Q: The site on GldH, a gliding motility protein from Prolixibacteraceae, is a stretch of beta strands where aromatic and aliphatic side chains lie among charged ones. How does a binder cover the greasy parts without stranding those charges? Here are the target and a 72-residue minibinder.

Target: MFEEYKTIDPAGWHKDSVASFTVEIQDVEPGHNLYMNIRNQGNYPNSNLWLFLEVQSPDGQVLTDTVEYTLAEKTGKWTGSGIGDLFDNQFLYRQNVRFEQAGEYRFLIRQGMRAKQLKGIHDIGLRVEKQK

Starting binder: NDEEVVIRLRIPKPEDPDYTFPDLYHRVKPRVAAILAARGLDLDDYNRSVTIEPAGDGEHLILTIRQRRRAQ

The two are predicted to dock like this:
């Protein structure tokens, strides 16, 4: 199981700043579940978050994806849970992913909102776990 | 459950080759909402992912938009 978090610069998440995760996949027979972890603060100015994801395989192949997650309900209530002004979310990104190669996979995540410096995202995390 | 609603759209390439993704999605969002509404589904009940491919004719993009229902 892999699970790591990157703390975003308190000044904001610049559009060119990359959160990078290096995942070693040794066993390719099982499927894997991939989760995006997002911890926002109450000053986050939007109800949603777009993320640009790049996945680099051990052989150098590159997959790109653009994903949207909802951080606030229509009522204005944050979807995340936690204490104080931090709201933790864990979103399923992909279920039962079959990695074709053992080796080192790099996950590169950038914010995809309009803002050059996006405020209110405290942490971005990636979880990768074998499916039973 | 992990059900996905997949919507594929063929759209003209933006005139600006440096278009931003939020601008591109904004152009198609009403169509995505309409397709979901025709099936009795609310856009706001879903998380989504988008992949973008050239259509092969040099003039269009193919957007594959995967809707995954949010947990309540």
């Amino acid at each position: 199981m892999f699970e790591e978090y990157k703390t975003i610069d308190p000044a904001g998440w610049h559009k060119d700043s990359v959160a990078s995760f290096t995942v070693e996949i040794q066993d390719v027979e099982p499927g894997h579940n991939l989760y995006m972890n997002i911890r926002n603060q109450g000053n986050y100015p939007n109800s949603n978050l777009w993320l640009f994801l790049e996945v680099q395989s051990p052989d150098g192949q590159v997959l790109t994806d653009t994903v949207e997650y909802t951080l606030a309900e229509k009522t204005g209530k944050w979807t995340g849970s936690g204490i104080g002004d931090l709201f933790d979310n864990q979103f399923l990104y992909r279920q039962n992913v079959r990695f074709e190669q053992a080796g080192e996979y790099r996950f590169l995540i950038r914010q995809g909102m309009r803002a050059k410096q996006l405020k209110g995202i405290h942490d971005i995390g990636l979880r990768v776990e074998k499916q039973k | 459950n992990d059900e996905e609603v997949v919507i594929r759209l063929r759209i003209p390439k933006p005139e600006d080759p440096d278009y931003t993704f939020p601008d591109l999605y904004h152009r198609v969002k009403p169509r995505v909402a309409a397709i979901l509404a025709a099936r009795g589904l609310d856009l706001d009940d879903y998380n989504r992912s988008v992949t973008i491919e050239p259509a092969g004719d040099g003039e269009h993009l193919i957007l594959t938009i995967r809707q995954r229902r949010r947990a309540q």

A: It has to match the surface in shape and give polar groups a partner for the water they lose. Every structure and binding effect discussed here is computed, with no measurement behind it. Each variant is compared with the parent, meaning the best design so far.

Q: The binder's Asp42, in a loop, forms a salt bridge with the target's Lys74. Does Asp42 to Met improve binding?

A: No, it makes predicted binding far worse, and the variant has no reliable placement on the target. Methionine cannot pair with a positive charge, so losing the attraction to Lys74 is a plausible cause.

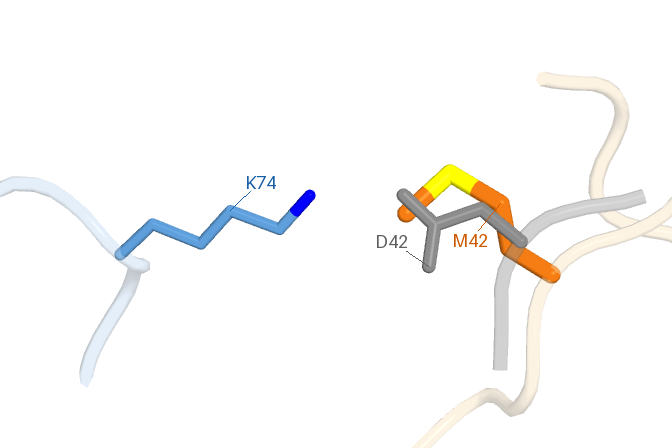
Asp42 to Met near target Lys74, overlaid on the parent's pose, with the old side chain gray, the new one orange and target residues blue. Here and below, any dashes link polar atoms that lie close in one sampled model; some don't hold up in repeat predictions, and the text doesn't count them.

Q: Ser49, on the binder's second strand, rests against the target's Val67. What happens if we go with Ser49 to Asp?

A: Predicted binding gets weaker, and how the chains meet becomes uncertain. A carboxylate is costly to pull out of water beside a valine, and the target's nearby Asp65 may repel it.

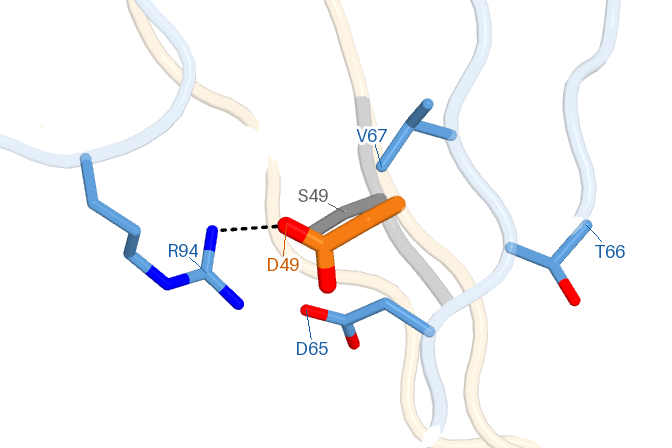
Ser49 to Asp, with target Asp65, Thr66, Val67 and Arg94.

Q: Arg68, on the binder's third strand, only grazes the target's Leu92 and Gln95. Where does the Arg68 to Ile variant land relative to the parent?

A: Far above it in the predictions, so it becomes the parent. Ile68 packs against Leu92, and the binder's Val50 gains a backbone hydrogen bond to target Asp65, though binder Arg48 loses its packing against target Glu68. A compact hydrocarbon probably suits the leucine better than a long, flexible, charged chain does.

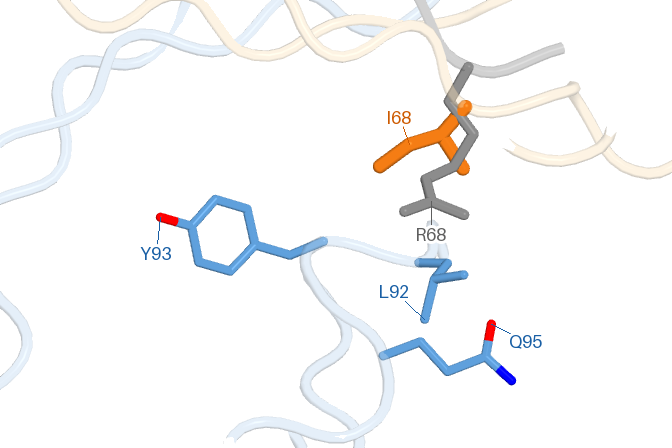
Arg68 to Ile, with target Leu92, Tyr93 and Gln95.

Q: The binder's Asn47, on the second strand, lies against target Tyr69 and hydrogen-bonds to Thr70, including its backbone. If Asn47 to Trp were the only difference from the parent, would binding remain the same?

A: No, it is predicted to fall sharply, with no dependable arrangement of the complex. The indole is probably too bulky here, and it cannot both donate and accept hydrogen bonds as the amide does.

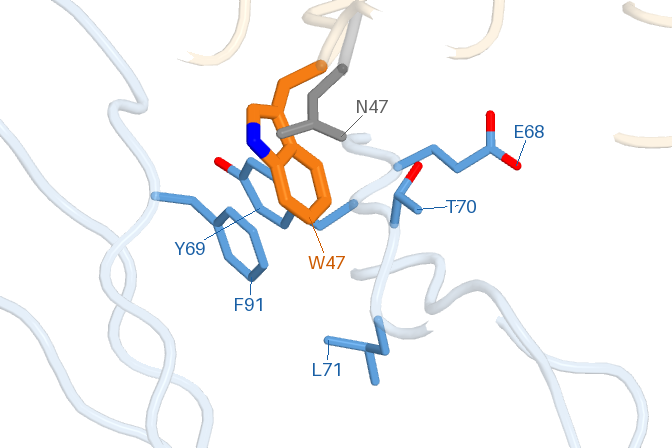
Asn47 to Trp, overlaid on the parent's pose, with target Tyr69, Thr70 and their neighbors.

Q: If Asn47 to Gln went in at that same spot beside Tyr69 and Thr70, would the complex be more or less stable?

A: About equally stable, as modelled, so the parent keeps Asn47. Gln47 still meets Tyr69 but trades the Thr70 hydrogen bonds for one to the backbone of target Leu92. Elsewhere, binder Pro22 gains contact with target Met113, and Val50 loses its bond to Asp65. The longer amide seems to compensate by finding another partner.

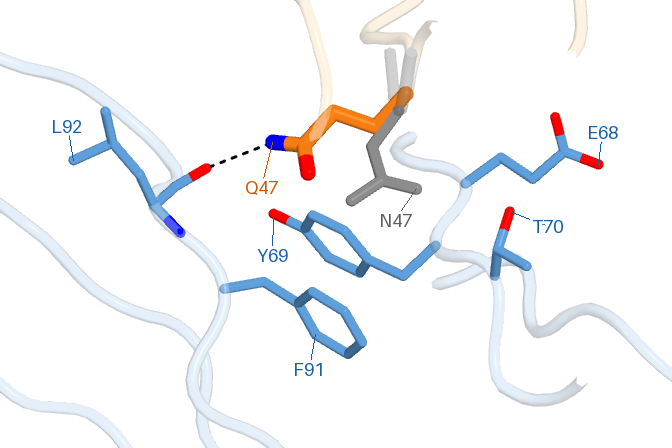
Asn47 to Gln, with target Tyr69, Thr70, Phe91 and Leu92.

Q: Back at the binder's Ser49, which sits against target Val67, does Ser49 to Trp hurt binding?

A: Yes, it hurts predicted binding badly, and no trustworthy pose emerges. The flanking binder residues, Arg48 and Val50, pair backbone to backbone with target Glu68 and Thr66. A large ring between them may force the strands apart.

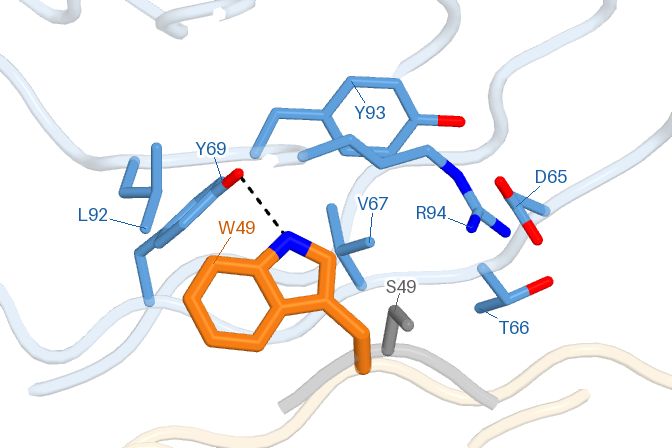
Ser49 to Trp, with target Asp65, Val67, Tyr93 and surrounding residues.

Q: Tyr25, in the binder's first helix, leans on the target's Trp50. Does Tyr25 to Ile improve binding?

A: No, computed binding is much worse. Ile25 still touches Trp50, and binder Lys29 even gains a salt bridge with target Glu68, so the contacts alone don't explain the drop. Perhaps a broad aromatic ring covers the indole better, or the beta-branched isoleucine sits poorly in the helix.

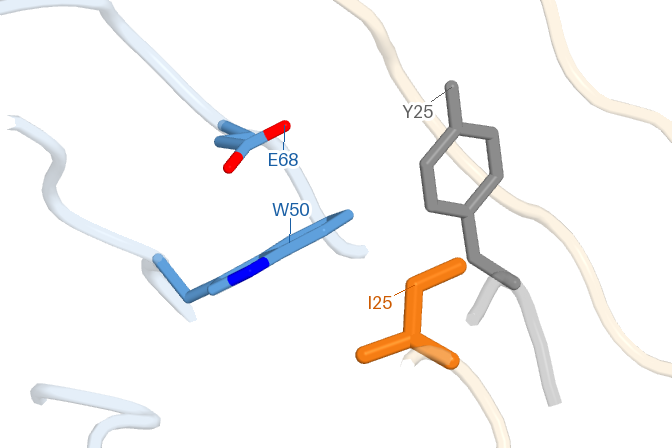
Tyr25 to Ile, with target Trp50 and Glu68.

Q: Thr51, on the binder's second strand, packs against the target's Asp65. What happens with Thr51 to Val?

A: Predicted binding improves, and Val51 joins Ile68 in the parent. It keeps the contact with Asp65, while binder Ser49 gains a hydrogen bond to that same aspartate. Valine has nearly threonine's shape, with a methyl replacing the hydroxyl, and it favors strands. It may steady this one so that the serine is better placed.

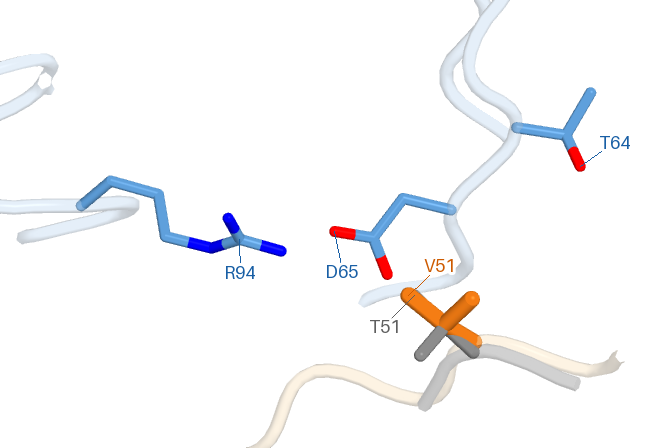
Thr51 to Val, with target Thr64, Asp65 and Arg94.

Q: With that valine now lying against the acidic Asp65, where does a Val51 to Lys variant land?

A: Below the parent in predicted binding. Lys51 only brushes target Thr64 and Asp65 and forms no salt bridge, and the binder's Ser49 and Val50 both lose their hydrogen bonds to Asp65. A short branched side chain apparently does more here than an opposite charge on a flexible arm.

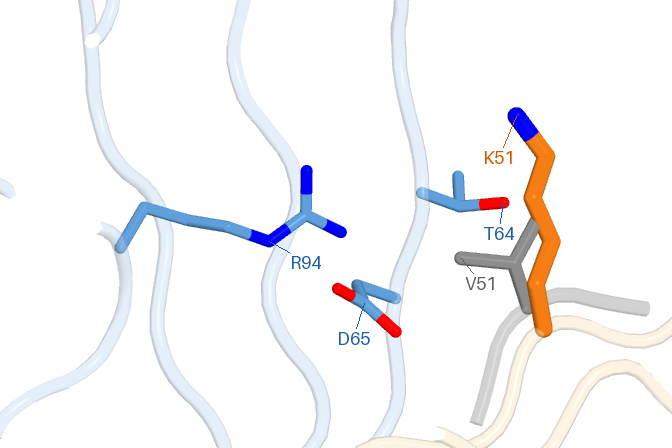
Val51 to Lys, with target Thr64, Asp65 and Arg94.

Q: The parent's Ser49 now hydrogen-bonds to target Asp65. With Ser49 to Gly as the only mutation, would binding stay the same?

A: No, it is expected to decrease. Gly49 makes only faint contact with target Asp65, Thr66 and Val67, and Val50 loses its bond to Asp65. Binder Arg66 gains a salt bridge with Asp65 and Pro22 reaches target Trp50, but these apparently don't make up for a missing hydroxyl and a floppier strand.

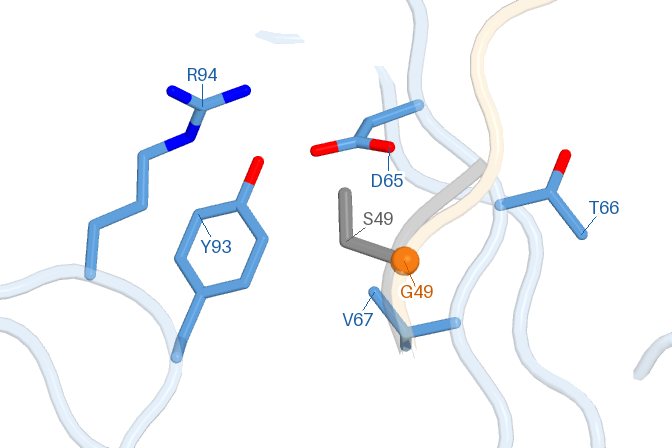
Ser49 to Gly, with target Asp65, Thr66, Val67, Tyr93 and Arg94.

Q: If Ser49 to Phe put a ring in place of that hydroxyl by Asp65, would the complex be more or less stable?

A: Far less stable by prediction, and the binder finds no convincing position. As with tryptophan, crowding is the likely trouble. Glycine and aspartate also fall short, which suggests a place for something small, polar and uncharged.

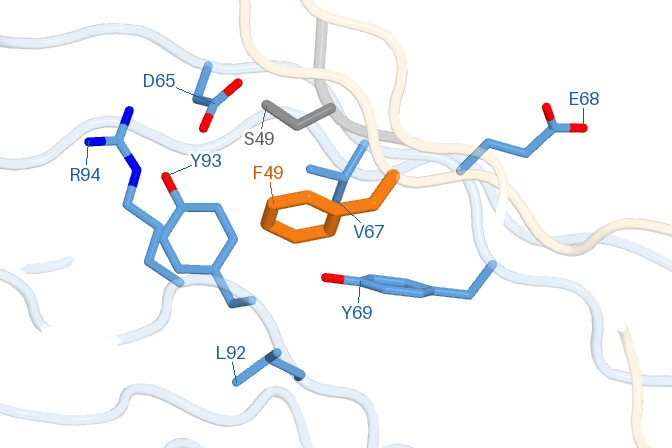
Ser49 to Phe, with target Asp65, Val67, Tyr69 and surrounding residues.

Q: In the current parent, Ile68 on the third strand only lightly touches the target's Leu92 and Tyr93. Does Ile68 to Phe hurt binding?

A: Yes, modelled binding suffers. Phe68 skims Tyr93 and loses Leu92. The bond from Val50 to Asp65 goes too, although binder Pro22 gains contact with target Met113 and Arg114. Being hydrophobic seems insufficient here, and the flat ring may fit less well than the branched chain.

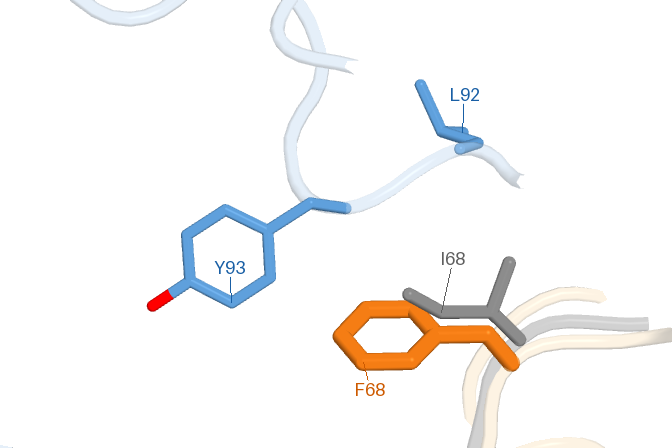
Ile68 to Phe, with target Leu92 and Tyr93.

Q: Ile52, on the binder's second strand, has no persistent contact with the target. Does Ile52 to Val improve binding?

A: Yes, it is predicted to, and Val52 is carried forward. It has no lasting target contact either, but the contacts of the binder's first helix change. Pro22 now packs against target Trp50, Phe52 and Thr66, while Phe21 leaves Trp50 and Phe52. Val50 also loses its bond to Asp65, so that bond seems dispensable. Trimming one carbon may let the helix settle differently, though that is an indirect explanation.

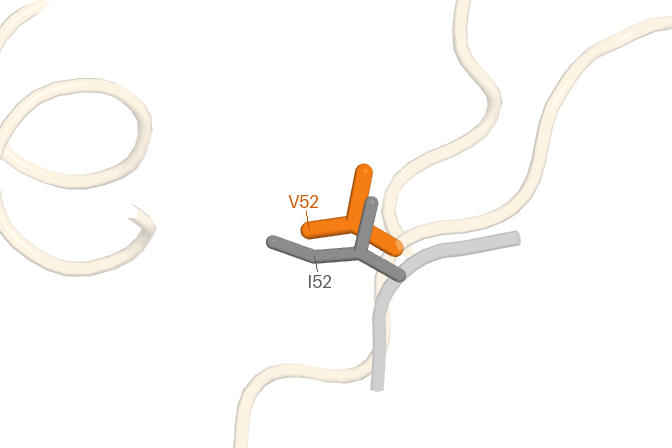
Ile52 to Val, with no target residue close enough to be drawn.

Q: Asp23, in that helix, makes a salt bridge with the target's Arg114. What happens if we go with Asp23 to Glu?

A: Nothing really; predicted binding is roughly unchanged, and Asp23 stays. Glu23 holds no steady contact with the target, and binder Arg66 stops packing against target Arg94. The salt bridge may be worth little, as is common where water competes for both charges.

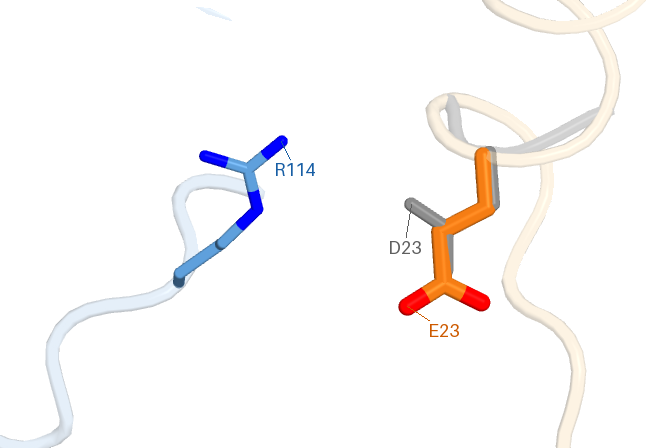
Asp23 to Glu, with target Arg114.

Q: The binder's Asn47 still touches target Tyr69 and hydrogen-bonds to Thr70. Where does Asn47 to Ser land relative to the parent?

A: Below it, as computed. Ser47 keeps the Tyr69 contact but loses the hydrogen bonds. Serine is probably too short to reach Thr70, or to find a substitute partner as glutamine does.

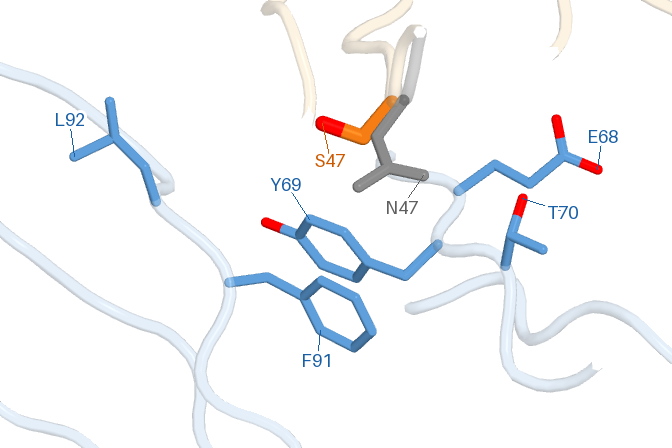
Asn47 to Ser, with target Tyr69, Thr70, Phe91 and Leu92.

Q: Arg48, on the binder's second strand, holds target Glu68 through both backbone pairing and a salt bridge. If Arg48 to Asn were the only difference, would binding remain the same?

A: No, predicted binding drops steeply. Asn48 keeps the backbone pairing, but an ordinary hydrogen bond to Glu68 replaces the salt bridge, and neighboring Asn47 loses a hydrogen bond to target Thr70. Arginine's charge and reach probably both matter, and asparagine is also less at home in a strand.

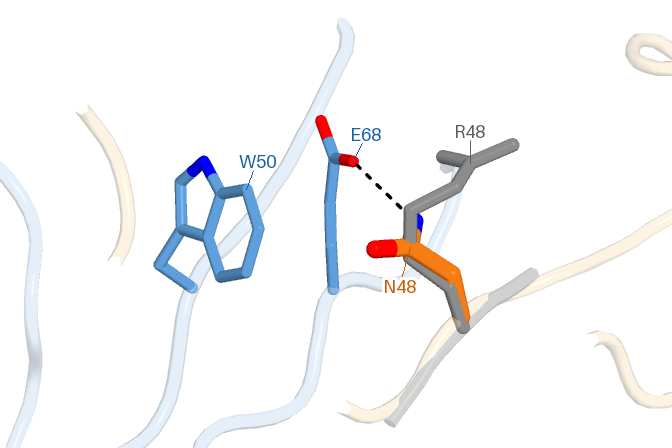
Arg48 to Asn, with target Trp50 and Glu68.

Q: Which design comes out best overall?

A: The one carrying Arg68 to Ile, Thr51 to Val and Ile52 to Val. It ranks far above the start in predicted binding, and its interface is modelled with confidence.

Its sequence is: NDEEVVIRLRIPKPEDPDYTFPDLYHRVKPRVAAILAARGLDLDDYNRSVVVEPAGDGEHLILTIRQIRRAQ

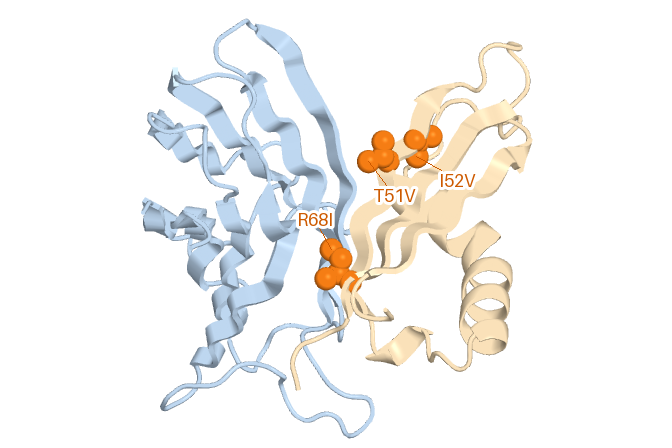
The final complex, with the target pale blue, the binder pale orange and the side chains that differ from the start as orange spheres.

Q: So what does this target want from a binder?

A: The predictions favor a strand that pairs with the target's own, through the backbones of binder Arg48 and Val50 against target Glu68 and Thr66. Along that binder strand, they favor an amide at 47, a long positive side chain at 48, a small neutral hydroxyl at 49 facing target Asp65, and valine at 51 and 52, the latter apparently acting indirectly.

Around it, they favor the binder's Tyr25 and Pro22 over target Trp50, and isoleucine at 68 near target Leu92. Binder Asp42 is worth keeping, although in the final model it is Asp44 that pairs with target Lys74, while position 23 accepts either acid.

They disfavor bulky rings at 47 and 49, an acid or glycine at 49, lysine at 51, and arginine or phenylalanine at 68. They also warn against shortening the side chain at 47, neutralizing 48, or exchanging the ring at 25 for isoleucine.